The target, an inner membrane component of T3SS domain-containing protein from Saccharopolyspora (possibly one domain of it), has the sequence: MDQVGVTAAPLHELIPEPRGAVGDMRLVISRGPAVGAEFGISAALTLVGRHRDCDIVIDDVTVSRCHAELAVRNGRCALVDGGSLNGTYVNRRSVESAELADGDEIWIGKMRFTFRTGDVEAGGIATKR

The starting design, a 64-residue minibinder, has the sequence: SNMSKREIKDELFAIGMEQIIEEVMREVKARLAGTGATEEEYADAVQQLLHVRIEELKAALAAL

The two are predicted to dock like this:
Amino acid sequence: MDQVGVTAAPLHELIPEPRGAVGDMRLVISRGPAVGAEFGISAALTLVGRHRDCDIVIDDVTVSRCHAELAVRNGRCALVDGGSLNGTYVNRRSVESAELADGDEIWIGKMRFTFRTGDVEAGGIATKR
Amino acid sequence: SNMSKREIKDELFAIGMEQIIEEVMREVKARLAGTGATEEEYADAVQQLLHVRIEELKAALAAL
């Protein structure tokens, strides 16, 4: 029997991201629209910006078209400013590039993210309460 | 612990950035209202004014 008003759930809720190794890297929106949304980081290069061809698209006029890049090498992630007009910030300091650590605060325009790594929690998904 | 001068400036920068973003967004929206500006024109205007205001904030903090 189908649920009233809902015919499908978002795919990420039905099929969790593959998680077999320590360091499942992701950006978590911590301020602004869509707080709590996550963007997985698994490719060697992830483009971040306002342009619709970016891998992480931030549709906000405070963000440069090609604002920043996330570069993954040997299980580590670096955030690299892409020549943005207003800068890319890690822990409230502008950077040309920075290797990210779990819990690092990232500002791109008015958007705030937290960089997270972590294991799949046994028996369930941790919730923010 | 004694907050360093740098730590104080970083905190003031964070507060100032939020205020600047709100003000710039409001000002540019008002300036371009009714002009037929494209989304790219809005974004360009926002980013240009943000740049000016952020540089002013940085200069003010450097003078502390």

The site is built mostly from loops and is rich in positive charge. The binder's first helix lies against the target's Tyr89, Trp107 and Lys110, with acidic side chains reaching to Arg31, Arg92, Arg93 and Arg112. Its second helix covers the target loops bearing Val61, Thr62, Leu85 and Asn86, and pairs with Arg50 and Arg65. All structures and changes in binding described here come from computation, not measurement.

One would expect the A43L mutant to bind the target far more weakly than the starting design, which is the first incumbent, or best design so far. Ala43, on the binder's second helix, rests against the target's Val61. With leucine there, the complex cannot be modelled reliably. The likely inference is that the helix approaches Val61 too closely to admit a much larger side chain, and alanine stays.

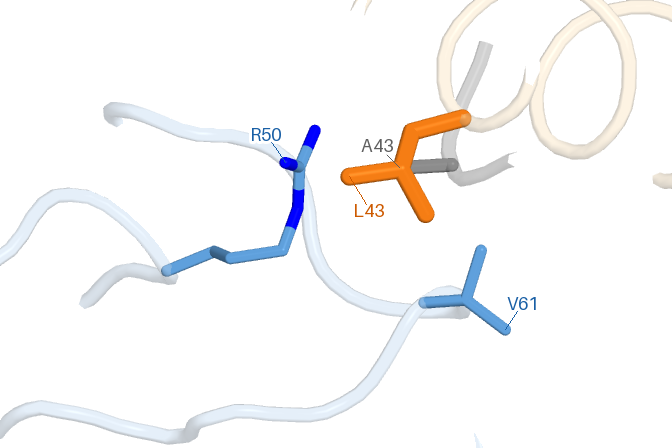
The A43L mutation beside the target's Arg50 and Val61, with the old side chain in gray, the new one in orange and target residues in blue. Only one of the repeated predictions is pictured each time, with dashes for its possible hydrogen bonds; some don't hold up in repeat predictions, and the text doesn't count them.

The next mutant combines R6Y and E40Q, and its predicted hold on the target is looser. In the incumbent, Arg6 leans on the target's Arg93 despite their like charges, while Glu40 forms salt bridges with the target's Arg50 and Arg65. The mutant yields no trustworthy bound structure. Neutralizing Glu40 is a plausible cost, though it cannot be separated from the effect of the tyrosine. Neither mutation is kept.

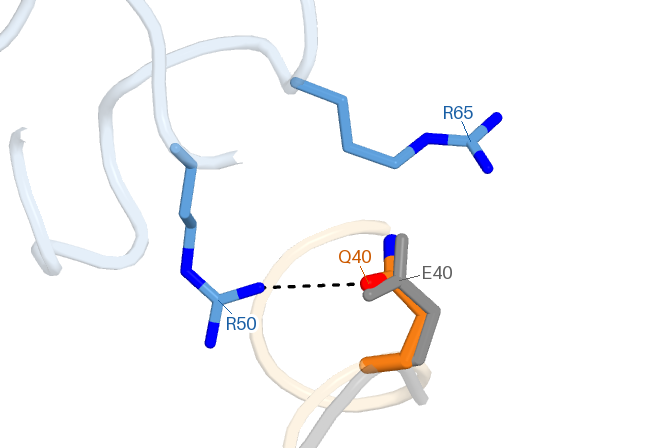
The E40Q mutation with the target's Arg50 and Arg65.

E18D together with Q48R appears beneficial to predicted binding, and this mutant becomes the incumbent. Asp18 keeps the salt bridges that Glu18 makes with the target's Arg31 and Arg112, and binder residue 48 only grazes the target's Leu85 in either form. A shorter acid may give up less freedom when it pairs, but the contacts do not reveal which mutation helps.

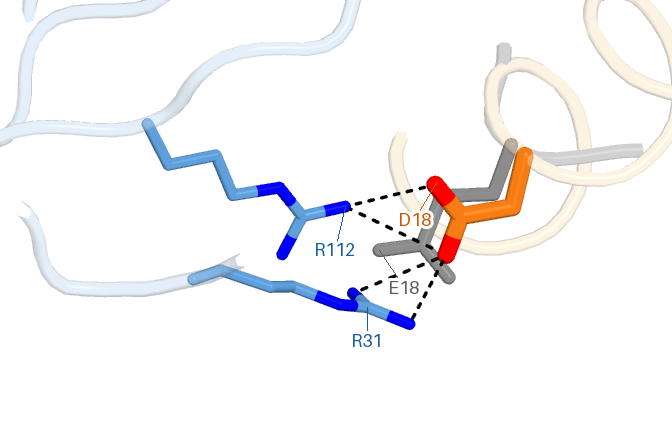
The E18D mutation with the target's Arg31 and Arg112.

Next to the incumbent, the L50E mutant is predicted to bind far worse. Leu50 sits against the target's Thr62 and Asn86; glutamate touches both and even adds a hydrogen bond to Asn86. Elsewhere, the binder's Met25 meets the target's Val61, and its Glu39 comes near the like-charged Asp59. Stripping water from a carboxylate in a packed position probably costs much more than a hydrogen bond repays. The mutation is discarded.

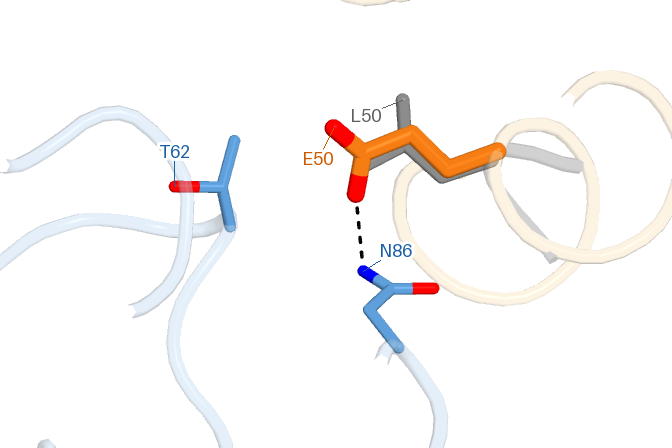
The L50E mutation with the target's Thr62 and Asn86.

The thing to know about E40Q, V46S and L50Y in combination is that they greatly weaken the computed interaction. The original residues supply salt bridges to the target's Arg50 and Arg65, nonpolar contact with Val61, and packing against Thr62 and Asn86, respectively. The mutant has no dependable placement on the target. Lost charge, lost nonpolar surface and added bulk could each contribute, and the incumbent stands.

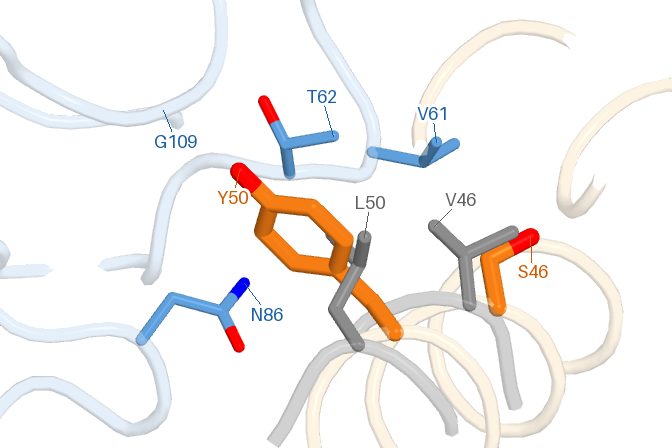
The L50Y and V46S mutations with the target's Val61, Thr62, Asn86 and Gly109.

Compared with the incumbent, the E11F mutant would be expected to bind more weakly. Glu11, on the first helix, forms a salt bridge with the target's Arg92, whereas phenylalanine finds no lasting partner. The binder's Gln47 gains a hydrogen bond to the backbone of the target's Thr62, apparently too little to compensate. Aromatic rings can stack on arginine, but here the charge pair seems to be what counts, and Glu11 remains.

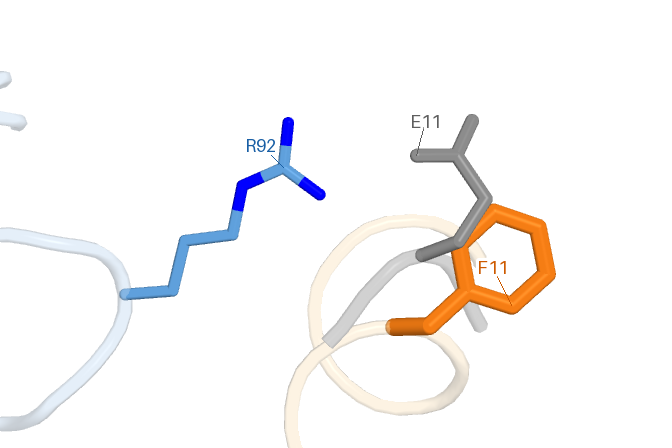
The E11F mutation with the target's Arg92.

With L50M, the binder's modelled hold on the target is tighter, and the mutation is carried forward. Methionine lies against the target's Thr62 and Asn86, just as leucine does, so the partners alone do not explain the gain. Its unbranched, flexible chain may follow this surface more closely while avoiding the charge that glutamate brings.

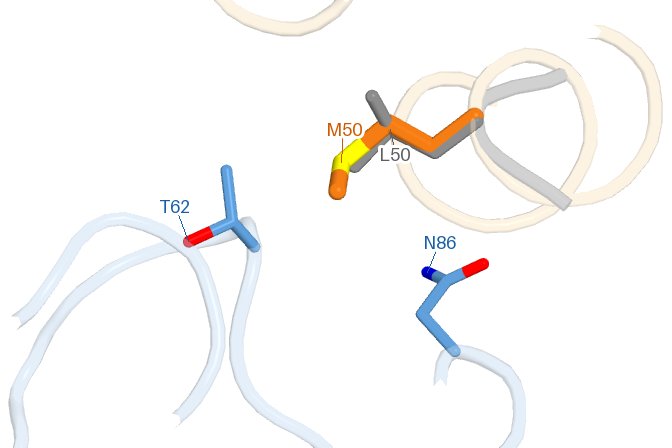
The L50M mutation with the target's Thr62 and Asn86.

The pairing of R6Q and E40D appears inconsequential for computed binding. Gln6 still touches the target's Arg93, now without the repulsion of like charges, and Asp40 preserves the salt bridges to the target's Arg50 and Arg65. Either both effects are small or they cancel. The incumbent is unchanged.

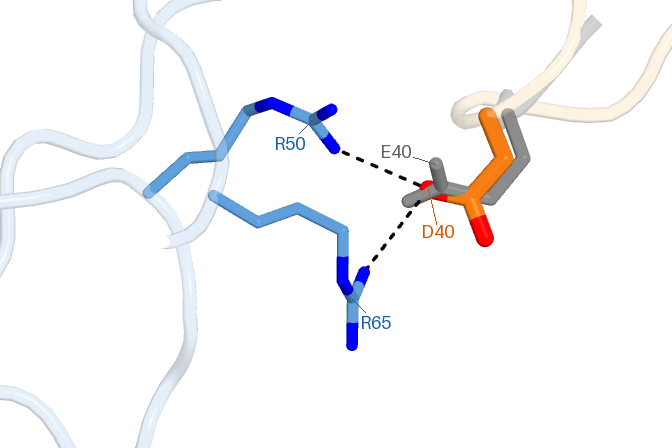
The E40D mutation with the target's Arg50 and Arg65.

Set beside the incumbent, a mutant carrying R6Q, E39R and Y42E is predicted to bind better, and all three are retained. Glu39 has no settled contact, but Arg39 forms a salt bridge with the target's Asp59, donates a hydrogen bond to its backbone and lies along Val61. Gln6 again removes a positive charge next to the target's Arg93, and Glu42 takes over the tyrosine's contact with Val61. Matching an acidic spot on a largely basic site is an attractive explanation, although E39R is not tested alone.

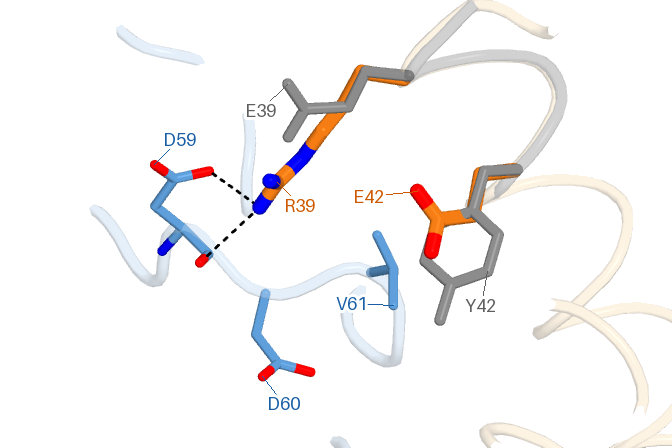
The E39R and Y42E mutations with the target's Asp59, Asp60 and Val61.

What matters about S4T is that it leaves the predicted interaction essentially alone. Position 4 lies in a loop near the binder's amino terminus, where neither serine nor threonine engages the target persistently. An extra methyl group presumably has nothing to act on, and serine stays.

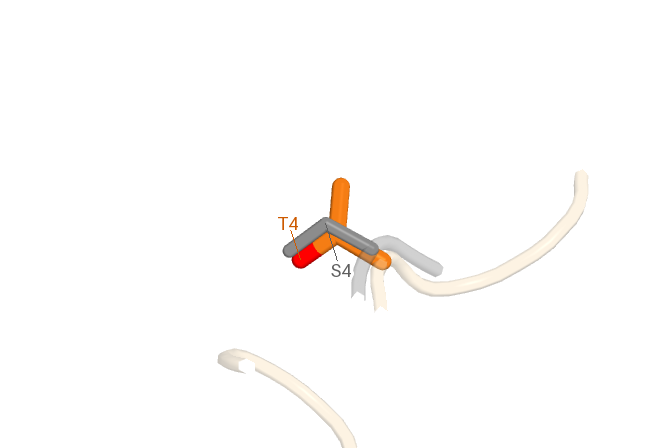
The S4T mutation, with no target residue near enough to be drawn.

One would expect the mutant with R39Y and Q47H to bind less tightly than the incumbent. Tyr39 touches the target's Arg50 and Val61 and hydrogen-bonds to Asp59 and the Asp60 backbone, but gives up the salt bridge. Gln47 hydrogen-bonds to the target's backbone at Val61 and Val63, to Ser64 and, through its own backbone, to Asn86. Histidine bonds to the backbone at Val61 and Ser64 and rests against Thr62, Val63 and Leu85, while the binder's His51 also loses its backbone bond to Asn86. The missing charge pair, the rearranged polar network or both may be responsible, and neither mutation is adopted.

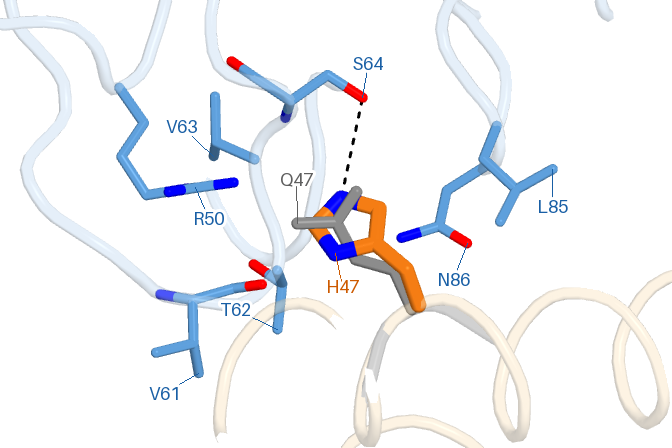
The Q47H mutation with the target's Arg50, Val61 to Ser64, Leu85 and Asn86.

After R48K, the binder's computed grip is neither appreciably tighter nor looser. Lysine, like arginine, merely brushes the target's Leu85. Exchanging one long cation for another at the rim of the interface probably changes little, so Arg48 is kept.

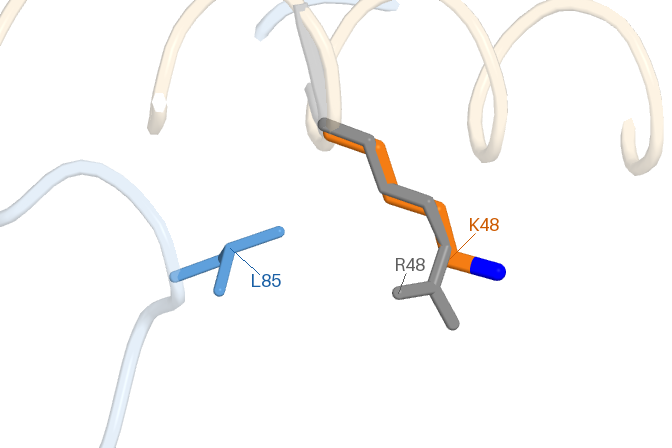
The R48K mutation with the target's Leu85.

V24A appears favorable to modelled binding and gives a new incumbent. Neither valine nor alanine at this first-helix position makes sustained contact with the target. The differences lie nearby, where the binder's Met25 gains contact with the target's Thr62 and its Val46 loses it. The effect is presumably indirect, perhaps because a smaller side chain lets the helices settle differently.

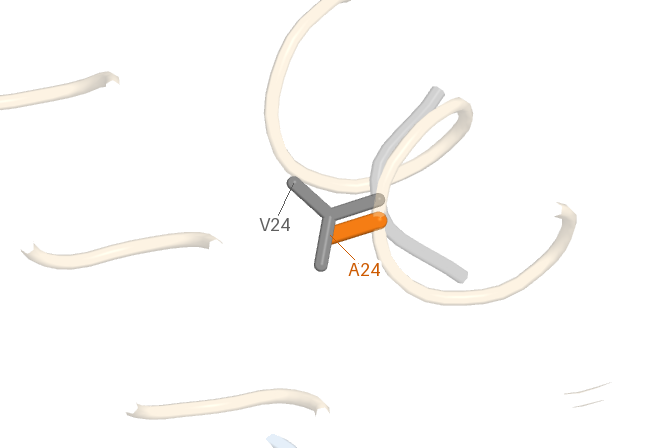
The V24A mutation, with no target residue within drawing range.

Against this incumbent, the I21Y mutant is predicted to bind worse. Ile21 rests on the target's Lys110. Tyrosine keeps that contact, extends to Thr62 and Gly109, and hydrogen-bonds to the Gly109 backbone, but the binder's Asp10 no longer packs against the target's Arg92. The large ring may nudge the first helix out of its preferred seat, although the contacts give no firm explanation. Isoleucine is retained.

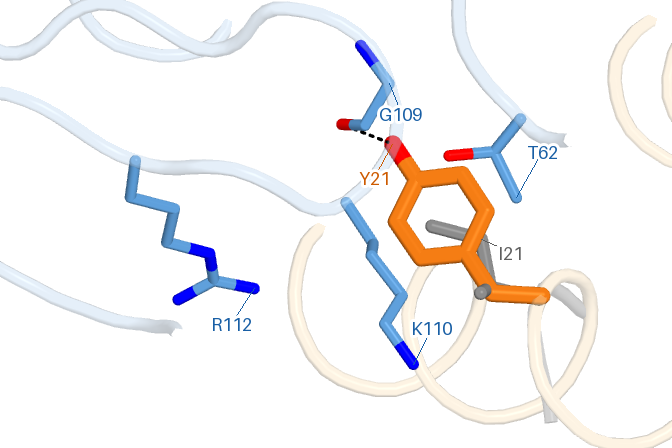
The I21Y mutation with the target's Thr62, Gly109, Lys110 and Arg112.

The point about E40D on its own is that it leaves the computed interaction much as it is. Aspartate pairs with the target's Arg50 and Arg65 as glutamate does. Since both mutants containing E40Q fare worse, albeit with other mutations present, charge seems to matter more than length here. The incumbent keeps Glu40.

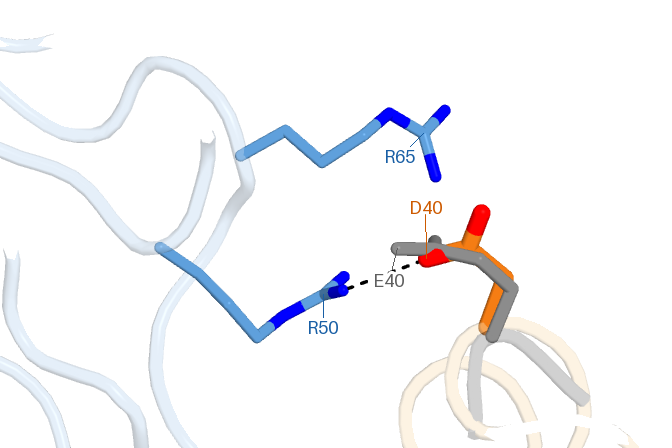
The E40D mutation beside Arg50 and Arg65 of the target.

A mutant with A14R and I21L would be expected to bind more weakly than the incumbent. Ala14 fits against the target's Arg92 and Trp107; arginine touches both but brings positive charge close to Arg92 and Arg112. Leu21 adds the target's Thr62 and Gly109 to the Lys110 contact made by isoleucine. Repulsion is a reasonable suspect, yet tyrosine at position 21 reaches the same neighbors and also loses, so leucine may share the blame. Both mutations are dropped.

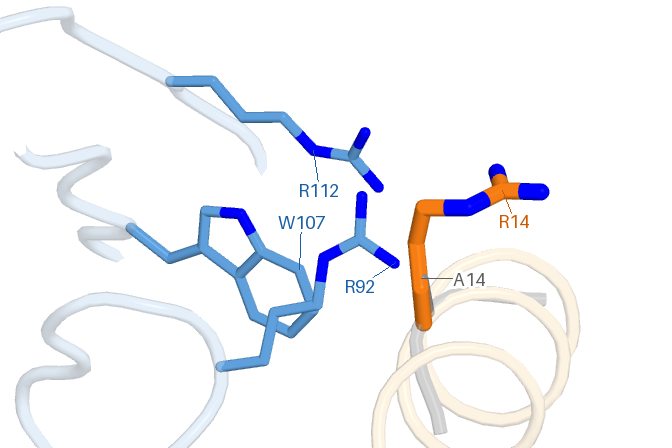
The A14R mutation with the target's Arg92, Trp107 and Arg112.

The best design overall carries R6Q, E18D, V24A, E39R, Y42E, Q48R and L50M. It is predicted to bind far better than the starting design, and its interface is modelled with confidence.

Its sequence is: SNMSKQEIKDELFAIGMDQIIEEAMREVKARLAGTGATREEEADAVQRLMHVRIEELKAALAAL

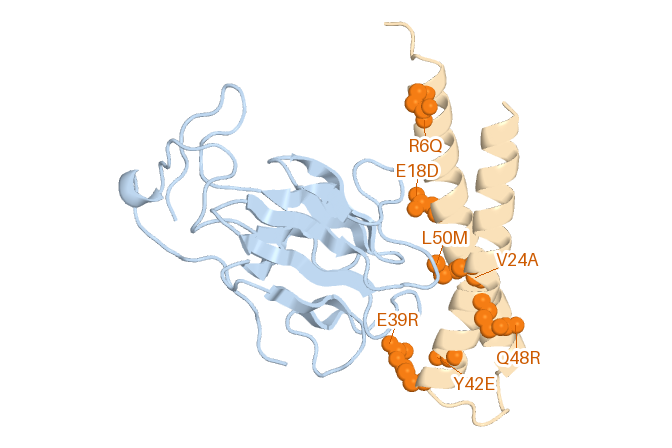
The whole final complex, with the target in pale blue, the binder in pale orange and side chains that differ from the start as orange spheres.

The predictions favor a binder that answers this target's charges locally. Acids at binder positions 10, 11, 18 and 40 pair with the target's arginines, with either aspartate or glutamate serving at 40. Arginine at 39 meets the target's Asp59, in a favored combination that also includes neutral Gln6 and Glu42. Among these charges, the binder's Phe13, Ala14 and Met17 cover the target's aromatic patch of Tyr89 and Trp107, while its Ile21 and Met25 lie against Lys110. On the second helix, the favored pattern is a small Ala43 and nonpolar Val46 against the target's Val61, a flexible, uncharged Met50 against Thr62 and Asn86, and Gln47 and His51 hydrogen-bonding to the target's loops. Away from direct contact, alanine is preferred to valine at 24.

The same predictions argue against bulk at binder position 43, a negative charge at 50, tyrosine at 21 and trading the acid at 11 for an aromatic ring. Less certainly, because the evidence comes from combined mutations, they discourage neutralizing position 40, placing a cation at 14, or replacing Arg39 and Gln47. Added contacts alone are a poor guide on this surface, where predicted binding seems to depend more on suitable size and matching charge.